# Side-chain substitutions in a minibinder for a DUF2147 protein

The target is a DUF2147 domain-containing protein from Bacteroidota. The site lies on its strands and adjoining loops, where nonpolar and aromatic side chains sit alongside charged ones.

Target sequence: MKHIFTILFLMFTFTSLAQTCTGKWVTIDDKTGKHKSVVELYKDNGKLYGKIIYLFPREGREDNPKCTKCTDDRKNKPLVGLQIVRELTWNGKEWTSGTIIDPENGKIYKVSLWLNPLNDDVLLVRGYIGILYRTQNWLRLPDKD

Starting minibinder, 63 residues: QSKEEFYEALKKTVEENKDDDQVVEIFENPDGPMAIEFNGKTYVFPDGIPISDLPSLLREVLQ

Every structure and effect described here comes from comparing computed models of the complex, and none is measured.

At the start, binder strand 3 runs beside target Y133 and R134, while the following loop and helix 2 face target I129, I131 and L132. Each round alters the template, meaning the best design so far, and is judged against it.

## Helix 2 and the loop before it

Round 1. What does L to V at position 57 do?

Prediction: Computed binding goes down. In helix 2, binder L57 rests against target L132, whereas the valine variant cannot be placed reliably on the target. Valine is shorter and less suited to a helix, and either property could contribute.

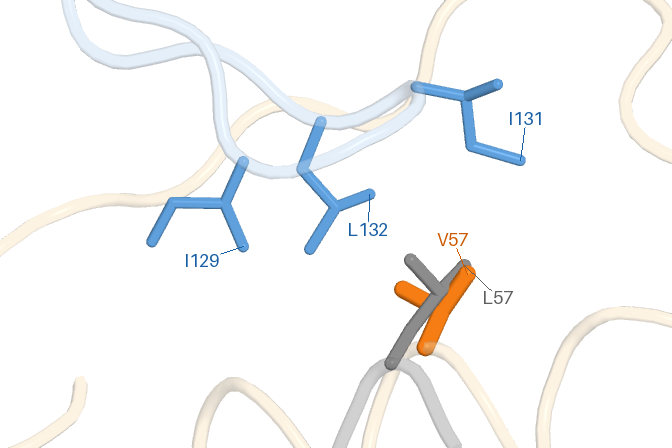
L to V at position 57 near target I129, I131 and L132, with the old side chain gray, the new one orange and target residues blue. These views use one predicted model apiece and draw its polar contacts as dashes; the description keeps to bonds found in a majority of the models.

Round 2. How does I to E at position 49 fare?

Prediction: The calculation disfavors it. Binder I49, a loop residue, touches target I131, and with glutamate no dependable arrangement emerges. A charged group is probably a poor partner for that nonpolar side chain.

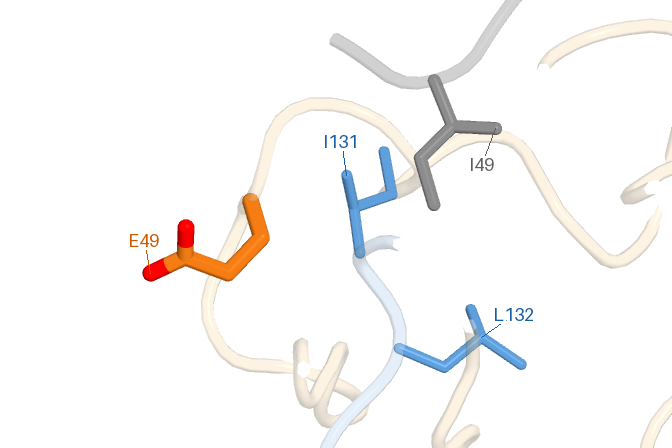
I to E at position 49, overlaid on the template's pose, beside target I131 and L132.

Round 3. What follows from P to S at position 46?

Prediction: Predicted binding is weaker. The loop proline nestles against target I131, L132 and Y133, but the serine variant's placement is uncertain. Serine plausibly gives up both nonpolar surface and the ring's restraint on the backbone.

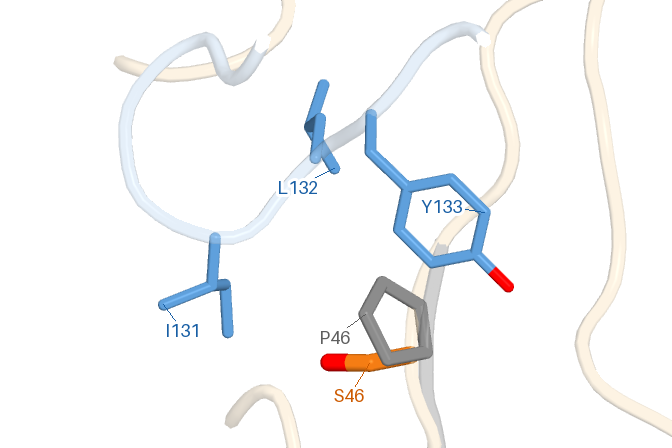
P to S at position 46, overlaid on the template's pose, with target I131, L132 and Y133.

## Strand 3 and its flanking loops

Round 4. What is the effect of Y to W at position 43?

Prediction: Computed binding goes up sharply, and this variant becomes the template. On strand 3, binder Y43 contacts target I129 and R134. Tryptophan keeps these and also reaches target Y109, Y128, L132 and Y133, so its larger ring system appears to fill this largely nonpolar surface more completely.

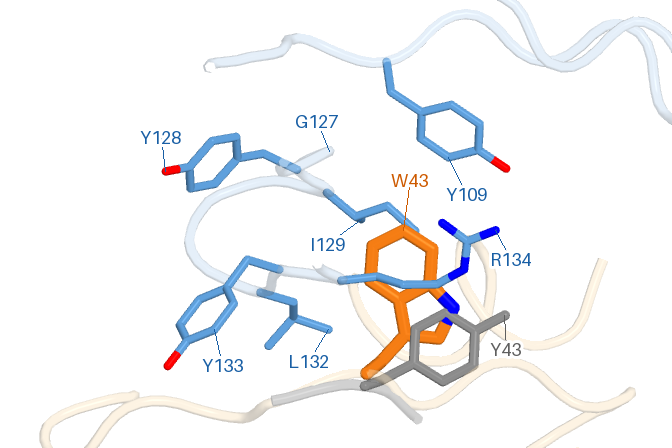
Y to W at position 43 among target Y109, Y128, I129, L132, Y133 and R134.

Round 5. How does N to D at position 39 compare?

Prediction: Predicted binding is about the same, and the template keeps asparagine. This loop residue only grazes target K31, while aspartate makes fuller contact. The charges are complementary, but no salt bridge appears.

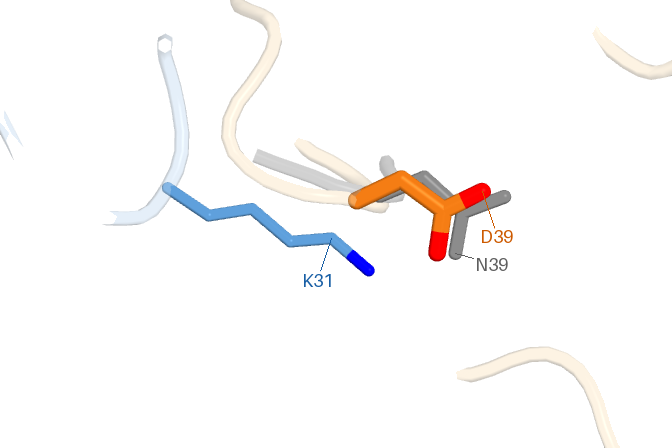
N to D at position 39 beside target K31.

Round 6. What happens with F to E at position 45?

Prediction: The substitution is expected to hurt badly. Binder F45, just past strand 3, lies against target L132. Glutamate finds no lasting contact, and the binder sits differently, suggesting that the nonpolar ring helps set its orientation.

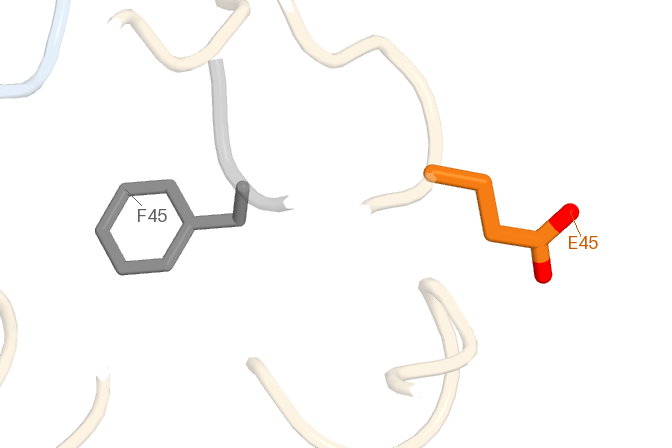
F to E at position 45, with the old binder overlaid on the new pose and no target residue near enough to draw.

Round 7. What comes of N to W at position 39 with F to M at position 45?

Prediction: The pair is strongly disfavored by the calculation. In the template, binder N39 brushes target K31 and binder F45 meets target L132; the variant has no trustworthy placement. Added bulk at 39 or the missing ring at 45 could be responsible, and this round cannot separate them.

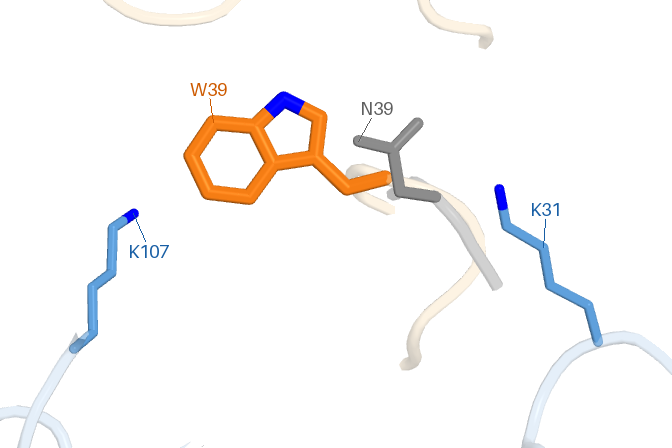
N to W at position 39, overlaid on the template's pose, near target K31 and K107.

Round 8. What about N to D at position 39 with W to I at position 43?

Prediction: Computed binding is roughly level, so the template stays. The binder adopts another pose, in which neither new residue holds a steady contact. The light touch on target K31 and the tryptophan's broad packing both vanish, so these contacts do not explain the outcome.

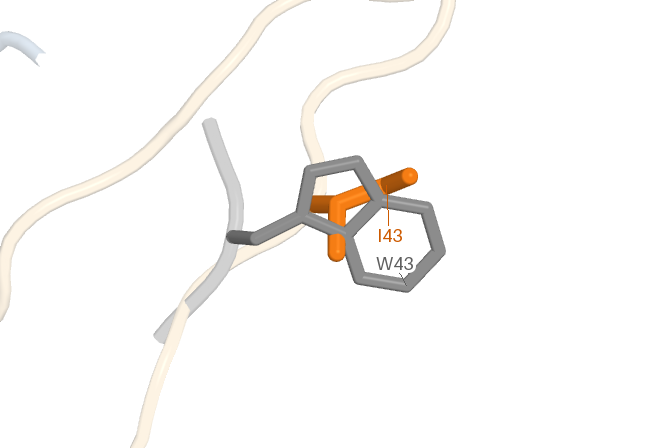
W to I at position 43, with the old binder overlaid on the new pose and no target residue in drawing range.

Round 9. Where does I to V at position 49 lead?

Prediction: Predicted binding is essentially unchanged, and isoleucine is retained. Valine touches target I131 as isoleucine does, so a smaller branched, uncharged side chain seems sufficient here.

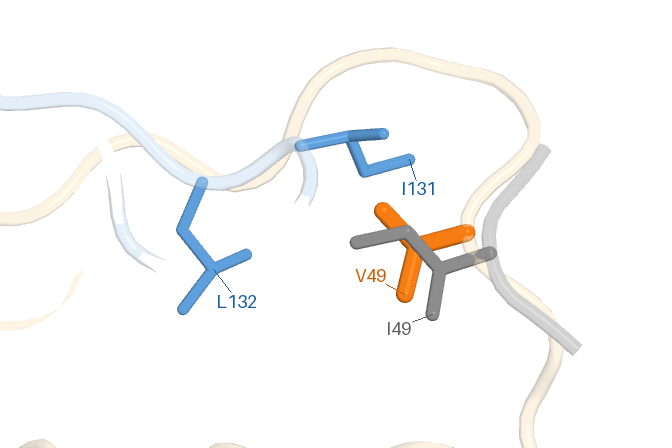
I to V at position 49 next to target I131 and L132.

## The strand pairing and its surroundings

Round 10. How do V to R at position 44 and E to K at position 60 fare together?

Prediction: They are expected to hurt. On strand 3, arginine preserves valine's packing and backbone-to-backbone hydrogen bond with target Y133. On helix 2, lysine still touches target I129 but lacks the backbone hydrogen bond that links binder E60 to target K107. That loss may matter, although neither substitution is tested alone.

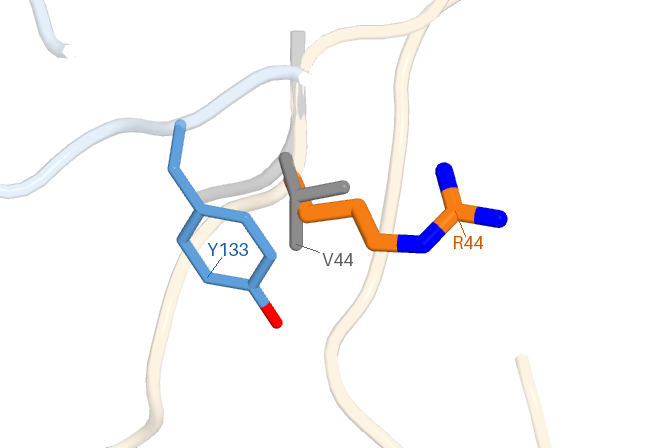
V to R at position 44 beside target Y133.

Round 11. What results from N to Y at position 39 with P to M at position 46?

Prediction: Computed binding drops steeply. Tyrosine loses the faint contact with target K31. Methionine keeps target I131 and Y133, trades L132 for Y128, and forms a backbone hydrogen bond with I131.

Elsewhere, binder I36 gains target L132 and binder F45 gains target I131, while binder L57 shifts from target L132 to I131 and binder E60 leaves target I129. The new contacts apparently fail to make up for the disturbed ones, though the blame cannot be assigned to either substitution.

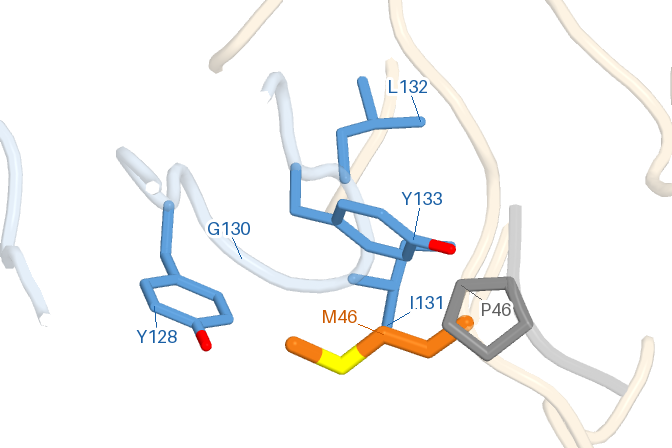
P to M at position 46 with target Y128, G130, I131, L132 and Y133.

Round 12. What does V to T at position 44 do?

Prediction: Predicted binding weakens. Threonine retains both the backbone hydrogen bond and the packing with target Y133, so the contacts offer no explanation. Its hydroxyl may suit the aromatic neighbor less well than valine's methyl group.

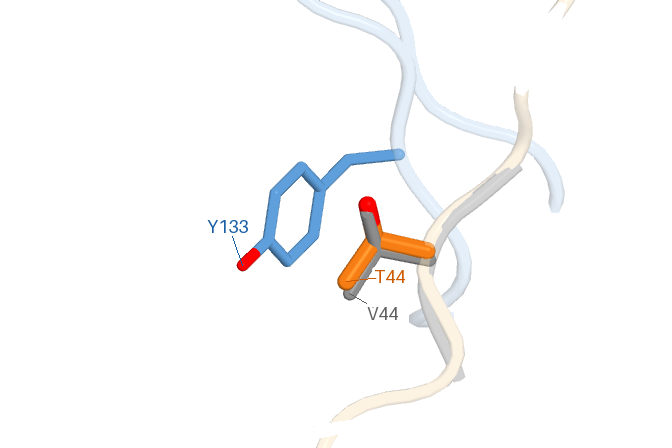
V to T at position 44 against target Y133.

Round 13. How does K to L at position 41 turn out?

Prediction: The calculation heavily disfavors it. Binder K41, on strand 3, forms a salt bridge with target D102 and leans on target R134. Leucine keeps only the R134 contact, which points to the charge pair as the valuable feature.

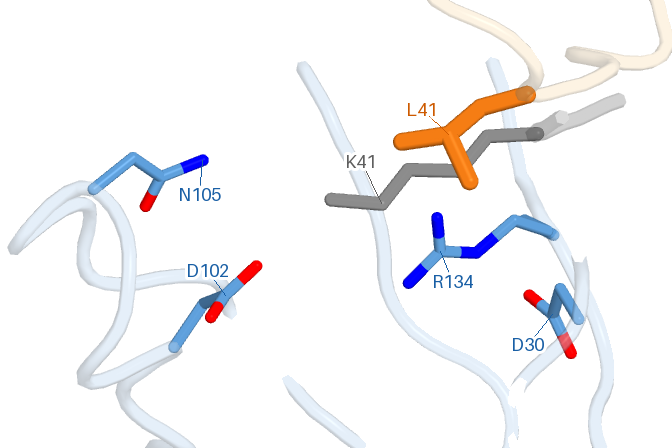
K to L at position 41 near target D30, D102 and R134.

Round 14. What is the effect of W to L at position 43?

Prediction: Predicted binding is much weaker. Tryptophan spans target Y109, Y128, I129 and L132 through R134, whereas the leucine variant cannot be positioned with confidence. Nonpolar character alone seems unable to replace the broad, flat ring.

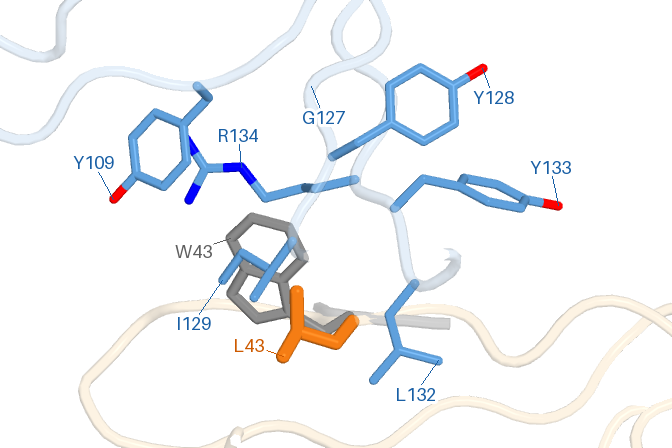
W to L at position 43 among target Y109, Y128, I129, L132, Y133 and R134.

## Helix 2 and the neighboring loops and strand

Round 15. What happens with E to G at position 60 and V to F at position 61?

Prediction: Computed binding falls a long way. Glycine gives up the contacts with target K107 and I129, while phenylalanine presses on target I129 and L132, which valine only skims. Binder P46 and L57 both lose target L132, although L57 gains target I131 and binder T42 gains a backbone hydrogen bond to target R134. Glycine may loosen helix 2, or the added ring may crowd its neighbors.

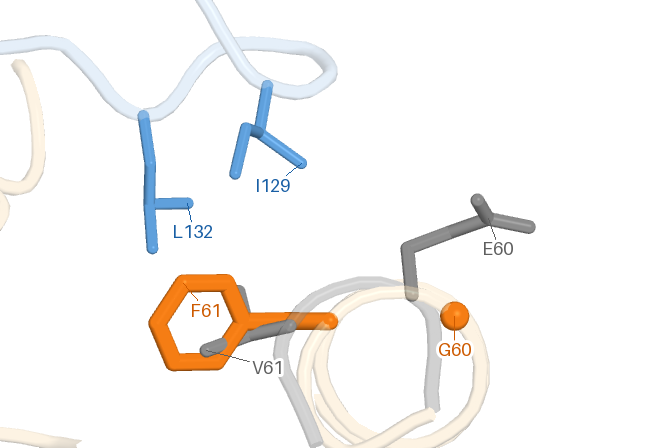
V to F at position 61 and E to G at position 60, with the old binder overlaid on the new pose, near target I129 and L132.

Round 16. What comes of I to T at position 49 with D to M at position 53?

Prediction: The pair is favored by the calculation, and both enter the template. Threonine maintains the loop's contact with target I131. In helix 2, aspartate has no stable target partner, but methionine also reaches I131. This added nonpolar contact is a plausible cause, though neither substitution is isolated.

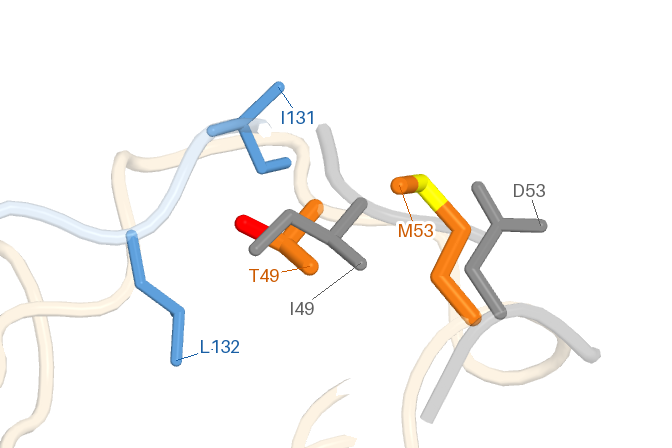
I to T at position 49 and D to M at position 53 beside target I131 and L132.

Round 17. How does N to D at position 39 combine with E to R at position 60?

Prediction: Predicted binding is stronger, and both are carried forward. Binder N39 has no steady contact in this template, whereas aspartate forms a salt bridge with target K31. Arginine keeps glutamate's backbone hydrogen bond to target K107 and its contact with I129. The salt bridge may help, but aspartate alone is neutral on the round 5 template, so the credit stays with the pair.

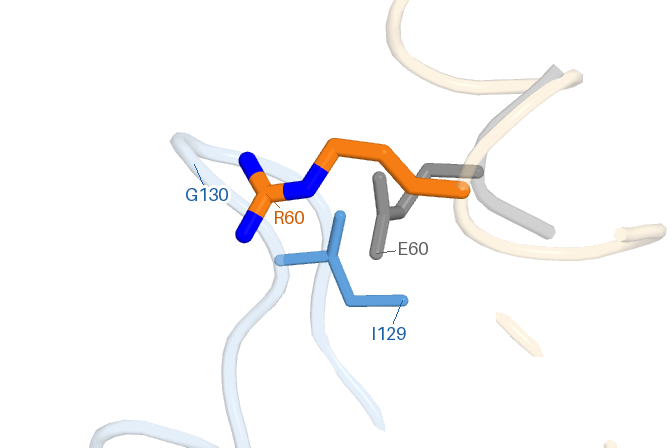
E to R at position 60 near target I129 and G130.

Round 18. What does W to I at position 43 do in this template?

Prediction: It is expected to hurt greatly, and tryptophan stays. Its contacts with target Y109, I129, L132, Y133 and R134 disappear as the binder moves to a pose where isoleucine has no consistent partner. Isoleucine also lacks contacts in round 8, so the level outcome there may reflect an alternative pose on a different template.

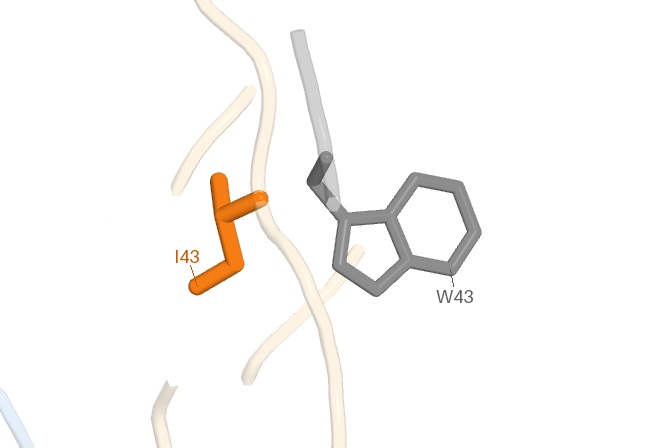
W to I at position 43, with the old binder overlaid on the new pose and no target residue close enough to show.

## The whole interface

The best design is the template from round 17, with a confidently modelled interface and much stronger predicted binding than the start. It carries D39, W43, T49, M53 and R60.

Final sequence: QSKEEFYEALKKTVEENKDDDQVVEIFENPDGPMAIEFDGKTWVFPDGTPISMLPSLLRRVLQ

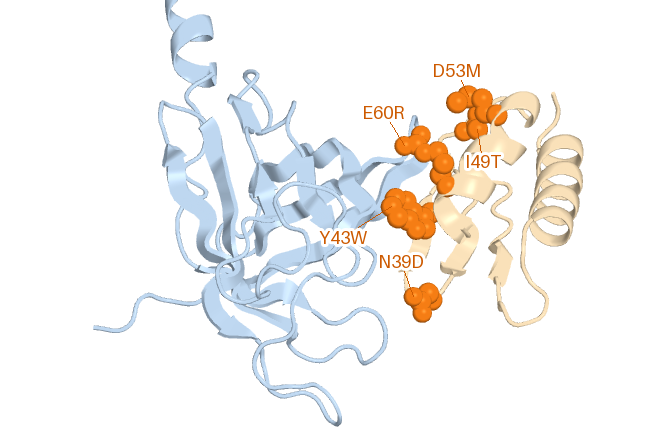
The final complex, with the target pale blue, the binder pale orange and side chains that differ from the start as orange spheres.

The predictions favor a large aromatic side chain at binder position 43, with tryptophan covering target Y109, I129 and L132 through R134. Around it they favor nonpolar binder residues: V44 paired with target Y133, F45 and L57 against target L132, and P46 against target I131 and Y133. Target I131 also accepts an uncharged, branched residue at binder position 49, with T49 plus M53 the preferred combination.

Among the polar contacts, the calculation favors a positive residue at binder position 41, where lysine bridges to target D30 and D102 in the final model. It also favors binder D39, opposite target K31, together with binder R60, which contacts target K107 and I129.

The changes to avoid, by these predictions, are negative charge at binder position 45 or 49, serine at 46, threonine at 44, valine at 57 and loss of the charge at 41. Replacing the tryptophan at 43 with a smaller aliphatic side chain never improves computed binding and usually lowers it greatly.